The target is a lysozyme from Gammaproteobacteria, an enzyme of the kind that cleaves bacterial cell walls. The site is mostly helical, with acidic and polar side chains surrounding a hydrophobic patch, and the binder is a nanobody.

Target sequence: MQISEKGLKKLKIYEGCSLTAYLCPARVWTIGYGHTRGVKPGDAITDEQATQFLLEDLAPVYLTIESNVKVPLTQGQFDALCSFIFNCGAGAFVRSTLLKKLNACDYKGAANEFMRWNQAGGRILPGLDARRASERTMFLS

Starting nanobody: QVQLQESGGGLVQAGGSLRLSCAVSGIDLKGFIMYWYRQAPGKQRELVAIIARNDKPLYADSAKGRFTISRDNTKNTVYLQMDNLKPEDTAVYYCNALKNLTSYWGQGTQVTVSS

Predicted structure:
């Protein structure tokens, strides 16, 4: 299964895009929707190339889902998990109560677990609340 | 017209090897993300291997250490080398090409691994 056009559009909104290389706060050269592999100072890309890099960076996310989710997924559920894992990381997903509830066929319980993931650096971030709510809605659609 | 044509499937004994090919015509596969999927009877299609830009293949856990995806842009072809085959690898294998939300699928090639 692969992310849908609708899911990708929503992911792009939350990740933000730069068509020129910049140095992220962790001092890693970054371009597009958070792409870092092979990025050099002065690099510039088109919107199409930024989309292609995002699709490439979703490949390990797809494998994380394939390896760890043991129950059937709808396209909306798959898209929501893609957005969640891309933001929070594969390790966090694998250890999550979300995954445990999902693999127990508790889809509604898993959907509600999205709302717990609203912190960065120990602080609650309102932007993460909005993103988690959108991901939960996508998961339930 | 864009076409992806899988070949190289067949019947093989457990422990054997097969090399699948996906010949691409009508588009230049350079710049595409290339996938191998498989579907066993009565099961959902599952991801096997991914290759983008010829430099970082990725594998499902079931394929790691046994399967190798590669691409030859000069021949416009993607390969899946399958070694140490198991009966659980029996499936129809599909190649898939993706660029900027445009997706192309092959018709599949049957792989059957006998015990």
């Amino acid at each position: 299964m692969q992310i849908s056009e609708k899911g990708l559009k929503k992911l792009k909104i939350y990740e933000g895009c730069s068509l020129t290389a910049y140095l992220c706060p962790a001092r890693v050269w970054t371009i597009g929707y958070g792409h870092t592999r092979g990025v050099k100072p002065g690099d510039a890309i088109t919107d199409e190339q930024a989309t292609q890099f995002l699709l490439e960076d979703l490949a390990p996310v797809y494998l994380t889902i394939e390896s760890n989710v043991k129950v059937p997924l709808t396209q909306g559920q798959f898209d929501a998990l893609c957005s969640f894992i891309f933001n929070c990381g594969a390790g966090a997903f694998v250890r999550s109560t979300l995954l445990k509830k999902l693999n127990a066929c508790d889809y509604k319980g898993a959907a509600n677990e999205f709302m717990r993931w609203n912190q960065a650096g120990g602080r609650i971030l309102p932007g993460l609340d909005a993103r988690r709510a959108s991901e939960r809605t996508m998961f339930l659609s | 017209q864009v076409q992806l044509q899988e070949s190289g499937g067949g019947l093989v004994q457990a422990g054997g090897s097969l090399r699948l090919s996906c010949a691409v015509s009508g588009i230049d596969l350079k710049g595409f993300i290339m996938y191998w999927y498989r579907q066993a009877p009565g099961k959902q299609r599952e991801l096997v291997a991914i290759i983008a830009r010829n430099d970082k293949p990725l594998y499902a856990d079931s394929a790691k250490g046994r399967f190798t995806i590669s691409r030859d842009n000069t021949k416009n072809t993607v390969y899946l080398q399958m070694d140490n085959l198991k009966p659980e690898d029996t499936a129809v294998y599909y190649c898939n090409a993706l660029k900027n939300l445009t997706s192309y699928w092959g018709q599949g090639t049957q792989v059957t691994v006998s015990s």

Both chains are numbered sequentially, without an antibody numbering scheme, and residues belong to the nanobody unless marked as the target's. All structures and outcomes here come from computed models of the complex, and none is measured.

The first trial changes Ile50 to Asn in CDR2, and predicted affinity is much lower than for the starting design. Isoleucine rests against target Ala59 and Leu63, whereas asparagine hardly reaches them. A polar amide is probably a poor cover for this hydrophobic patch. Elsewhere, Asp55 loses its salt bridge to target Arg37.

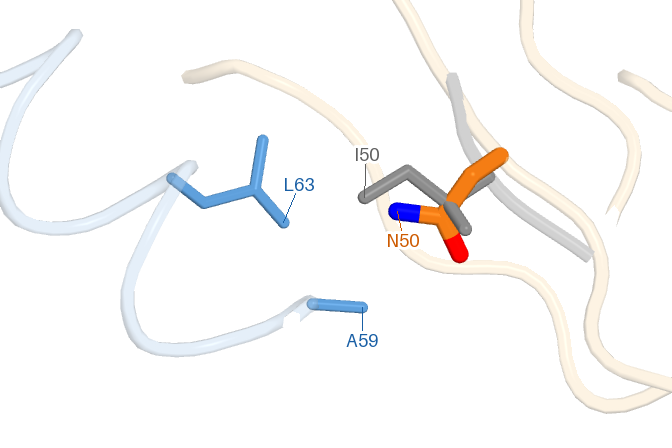
Ile50 to Asn beside target Ala59 and Leu63, with the old side chain in gray, the new one in orange and target residues in blue. Here and below, any dashes link polar atoms that lie close in one sampled model; the text follows the consensus of the predictions, so the two can differ.

Ala52 to Arg in CDR2, together with Lys99 to Thr in CDR3, comes out behind in the prediction. Arginine keeps alanine's contact with target Glu56 and adds a hydrogen bond to its backbone, but brings a positive charge near target Arg37. Threonine hydrogen-bonds to target Gln52, against which lysine had packed. Charge repulsion may outweigh the new bonds, although neither replacement is tested alone.

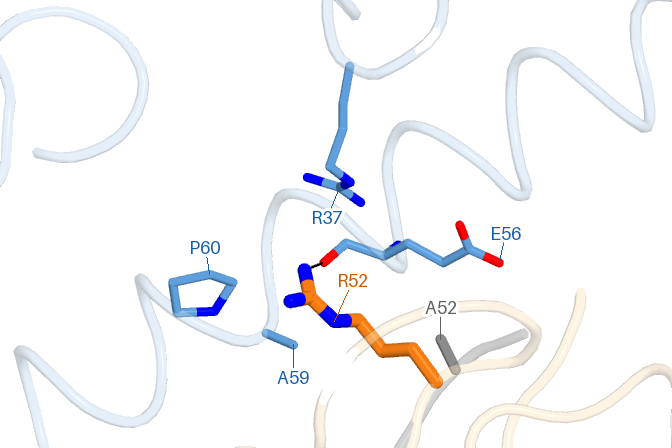
Ala52 to Arg, with target Arg37, Glu56, Ala59 and Pro60.

The third trial combines Arg53 to Tyr with Asp55 to Phe, both in CDR2, and is disfavored by the calculation. Arg53 lies against target Phe53 and forms a salt bridge with target Glu56, which tyrosine only grazes. Phe55 meets target Glu56 and Ala59 but gives up the bridge to target Arg37. Aromatic packing seems not to repay the lost charge pairs.

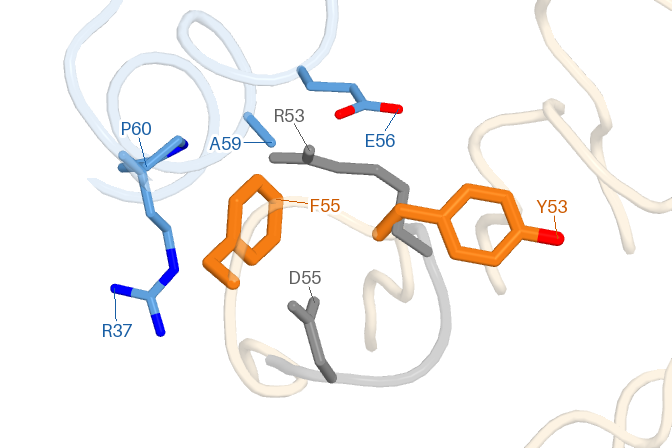
Arg53 to Tyr and Asp55 to Phe near target Arg37, Glu56 and Ala59, with the old binder laid onto the new pose.

With Ile50 to Phe and, in CDR3, Asn100 to Lys, the nanobody is far less likely to bind, by the model. No reliable pose emerges, so the new contacts are unknown. The ring may crowd target Ala59 and Leu63, or lysine may disturb the place where asparagine touches target Glu48 and makes a backbone hydrogen bond with target Gln52.

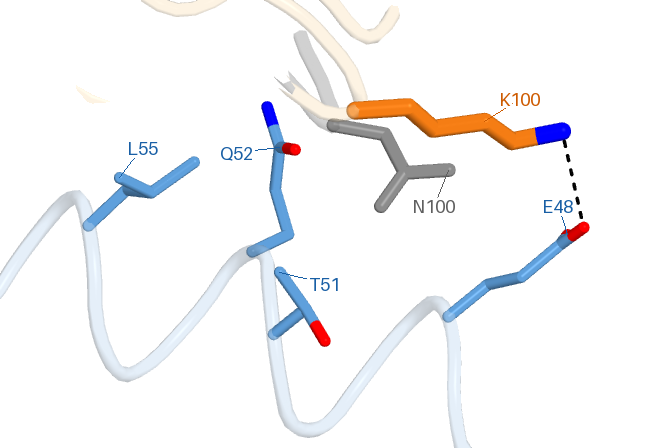
Asn100 to Lys, with target Glu48, Thr51, Gln52 and Leu55.

Pairing Ile33 to Thr in CDR1 with Lys56 to Glu in CDR2 lowers predicted affinity sharply. Ile33 covers target Leu55 and Glu56, while Lys56 only brushes target Arg37. The variant cannot be placed with confidence, so a loss of hydrophobic cover at position 33 is only a possible explanation.

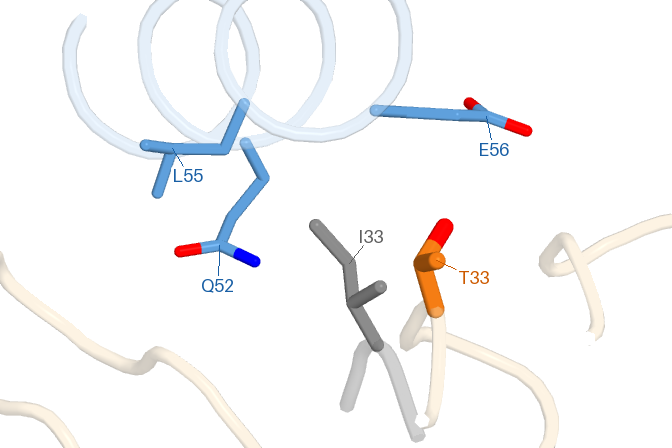
Ile33 to Thr, with target Gln52, Leu55 and Glu56.

In the sixth trial, Arg53 to Glu and the CDR3 replacement Leu101 to Ala fall behind in the prediction. Glutamate holds no lasting contact, plausibly because target Glu56 repels it where it attracted arginine. Leucine lies on target Glu5 and Leu8, but the shorter alanine merely skims target Leu8 and Leu55. Either loss could matter.

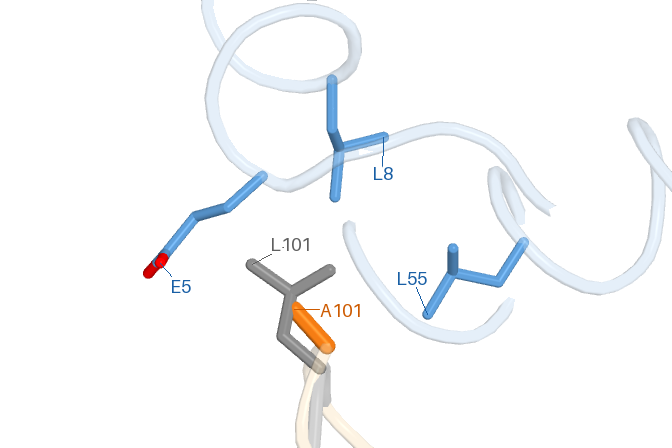
Leu101 to Ala, with target Glu5, Leu8 and Leu55.

Tyr35 to Arg in CDR1, combined with Arg53 to Ile, is strongly disfavored by the calculation. The pair removes both the ring that meets target Gln2 and Tyr62 and the charge that pairs with target Glu56. Without a trustworthy pose, the new side chains cannot be assessed.

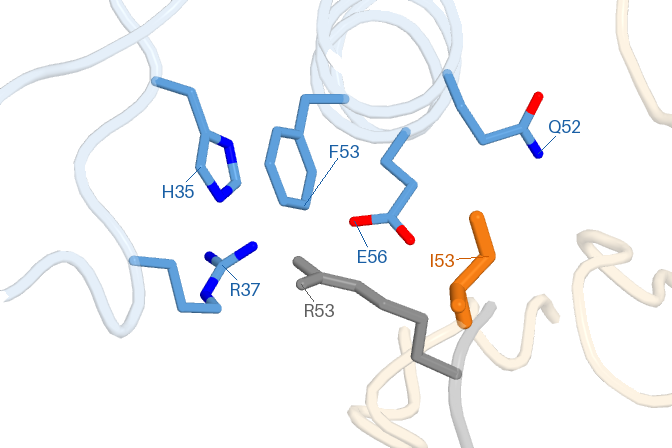
Arg53 to Ile, with target His35, Arg37, Phe53 and Glu56.

Arg53 to Tyr returns alongside Leu101 to Phe, and predicted affinity is lower. Phenylalanine preserves leucine's contacts with target Glu5 and Leu8. Tyrosine now packs against target Gln52 and Glu56, with a backbone hydrogen bond to the latter, but cannot form arginine's salt bridge. The bridge from Asp55 to target Arg37 also disappears, again suggesting that charge pairing is useful here.

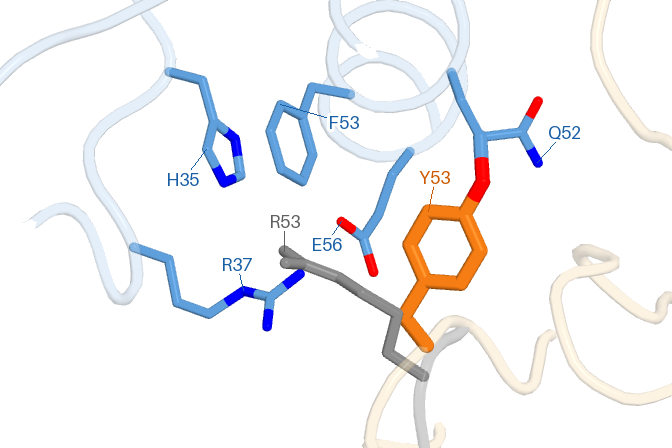
Arg53 to Tyr, with target Arg37, Gln52, Phe53 and Glu56.

Ile50 to Tyr, made alone, leaves the nanobody less likely to bind, by the model. Tyrosine retains contact with target Ala59 and hydrogen-bonds to the backbone of target Glu56, but no longer covers target Leu63. Taken with the asparagine and phenylalanine variants, this suggests that the patch suits a branched aliphatic side chain.

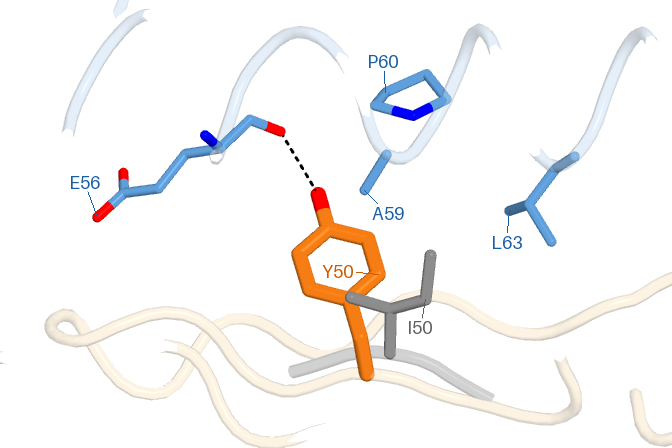
Ile50 to Tyr, with target Glu56, Ala59, Pro60 and Leu63.

The tenth trial, Ser103 to Val in CDR3, comes out far behind in the prediction. Serine has only a glancing contact with target Gln2, and the valine variant yields no dependable pose, so the contacts do not explain the result. The working design is still the starting sequence.

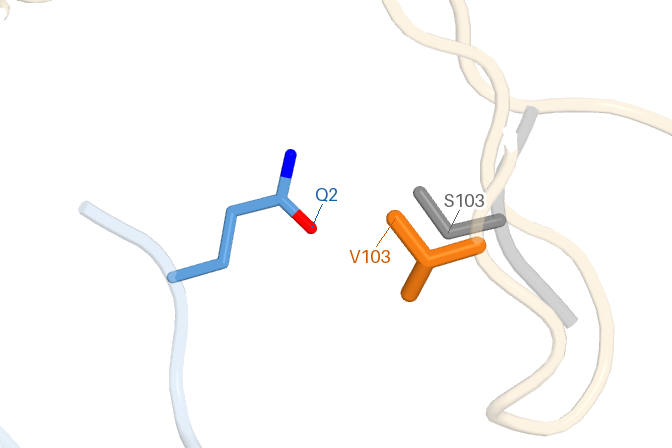
Ser103 to Val, with target Gln2.

Ala52 to Ile with Asn100 to Leu comes out far ahead in the prediction. Isoleucine packs against target Glu56 as alanine did, without the charge that arginine brought there. Leucine keeps asparagine's contact with target Glu48 and the backbone hydrogen bond with target Gln52, and extends its packing to target Thr51 and Gln52. Nonpolar side chains can cover the carbon portions of polar residues, which may explain the gain, although the credit cannot be divided. Both replacements enter the working design.

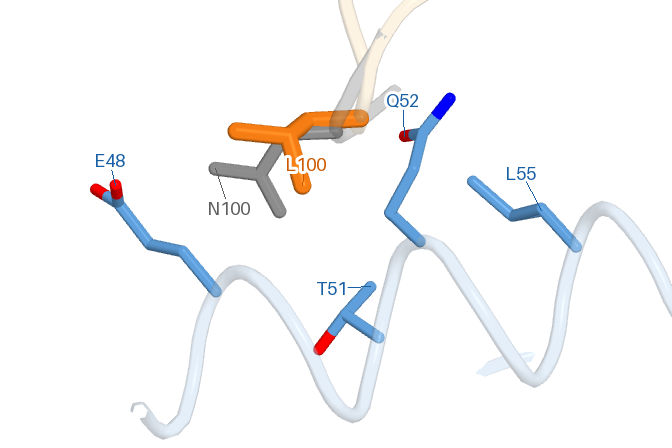
Asn100 to Leu, with target Glu48, Thr51, Gln52 and Leu55.

On this background, Leu98 to Phe and Leu101 to Arg, both in CDR3, give much lower predicted affinity. In the working design, Leu98 lightly touches target Gln2, Gln52 and Leu55, and Leu101 rests on target Glu5. Arginine might in principle pair with that glutamate, but the modelled complex is too uncertain to show what either new residue does.

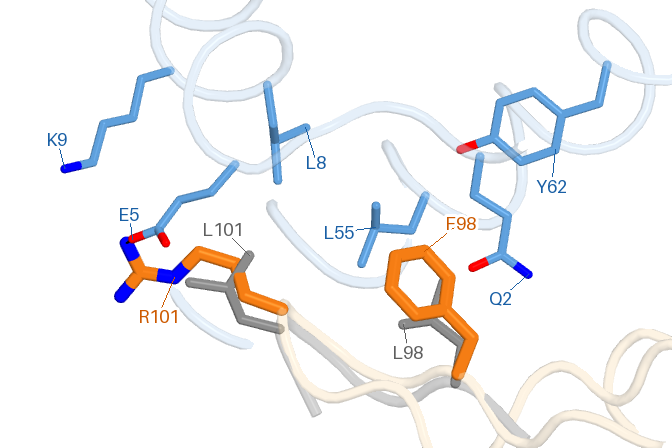
Leu98 to Phe and Leu101 to Arg, with target Gln2, Glu5, Leu8 and Leu55.

Tyr35 to Arg, now on its own, is heavily disfavored by the calculation. Arginine exchanges the ring's packing against target Gln2 and Tyr62 for hydrogen bonds to target Gln2 and the backbone of target Met1. Meanwhile, framework Tyr37 loses its own bond to target Gln2. The flat ring appears to provide a fit that a flexible, charged side chain cannot reproduce.

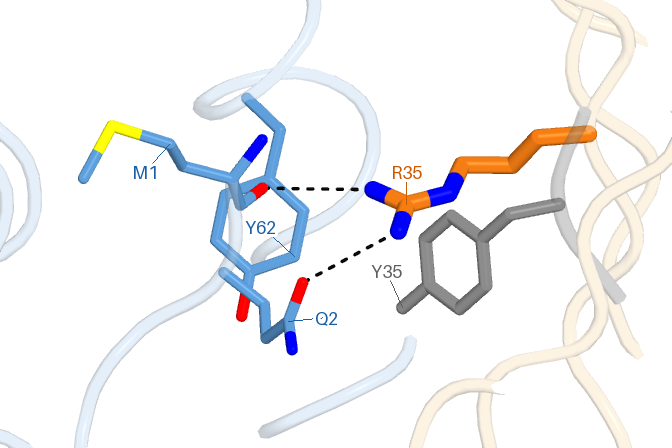
Tyr35 to Arg, with target Met1, Gln2 and Tyr62.

Gly31 to Ala in CDR1 and Leu58 to Arg in CDR2 together make binding less likely, by the model. Alanine loses glycine's backbone hydrogen bond with target Gln52, perhaps because it restricts the loop's shape. Arginine keeps leucine's contacts with target Pro60 and Leu63 but loses target Ala59 and places a charge by the hydrophobic patch. Either could be responsible.

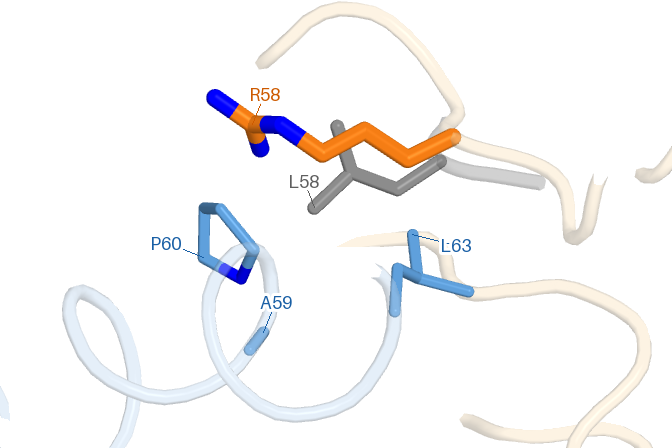
Leu58 to Arg, with target Ala59, Pro60 and Leu63.

Leu98 to Lys is favored by the calculation and joins the working design. Like leucine, lysine only skims target Gln2 and Gln52, and the faint contact with target Leu55 disappears. These contacts do not account for the gain, though a positive charge may suit the generally acidic site.

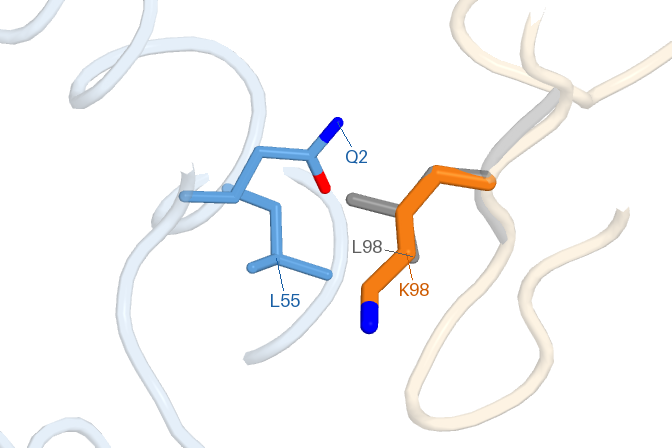
Leu98 to Lys, with target Gln2 and Leu55.

The best design overall carries Ala52 to Ile, Leu98 to Lys and Asn100 to Leu. Its interface is modelled with confidence, and its predicted affinity is far higher than that of the starting nanobody.

Final nanobody: QVQLQESGGGLVQAGGSLRLSCAVSGIDLKGFIMYWYRQAPGKQRELVAIIIRNDKPLYADSAKGRFTISRDNTKNTVYLQMDNLKPEDTAVYYCNAKKLLTSYWGQGTQVTVSS

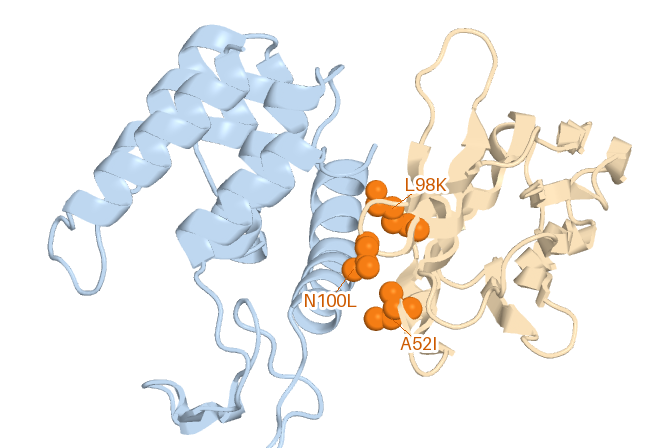
The whole final complex, with the target in pale blue, the binder in pale orange and side chains that differ from the start as orange spheres.

Against this target, the predictions favor aliphatic side chains over target Ala59, Pro60 and Leu63, supplied by Ile50 and Leu58, and an aromatic ring, Tyr35, against target Gln2 and Tyr62. Single replacements support Ile50 and Tyr35 directly, as well as lysine over leucine at position 98 and serine over valine at 103. Paired replacements point less firmly to Ile52 on target Glu56, Leu100 along target Glu48, Thr51 and Gln52, and Arg53 as a charged partner for target Glu56. They also suggest keeping Gly31 for its backbone hydrogen bond, and Ile33 and Leu101 for their packing.

The predictions disfavor polar or aromatic residues at position 50, arginine at 35, and the combinations that remove Arg53 or put arginine at 52, 58 or 101. Across the site, they tend to favor preserving close packing and charge pairing over trading them for additional hydrogen bonds.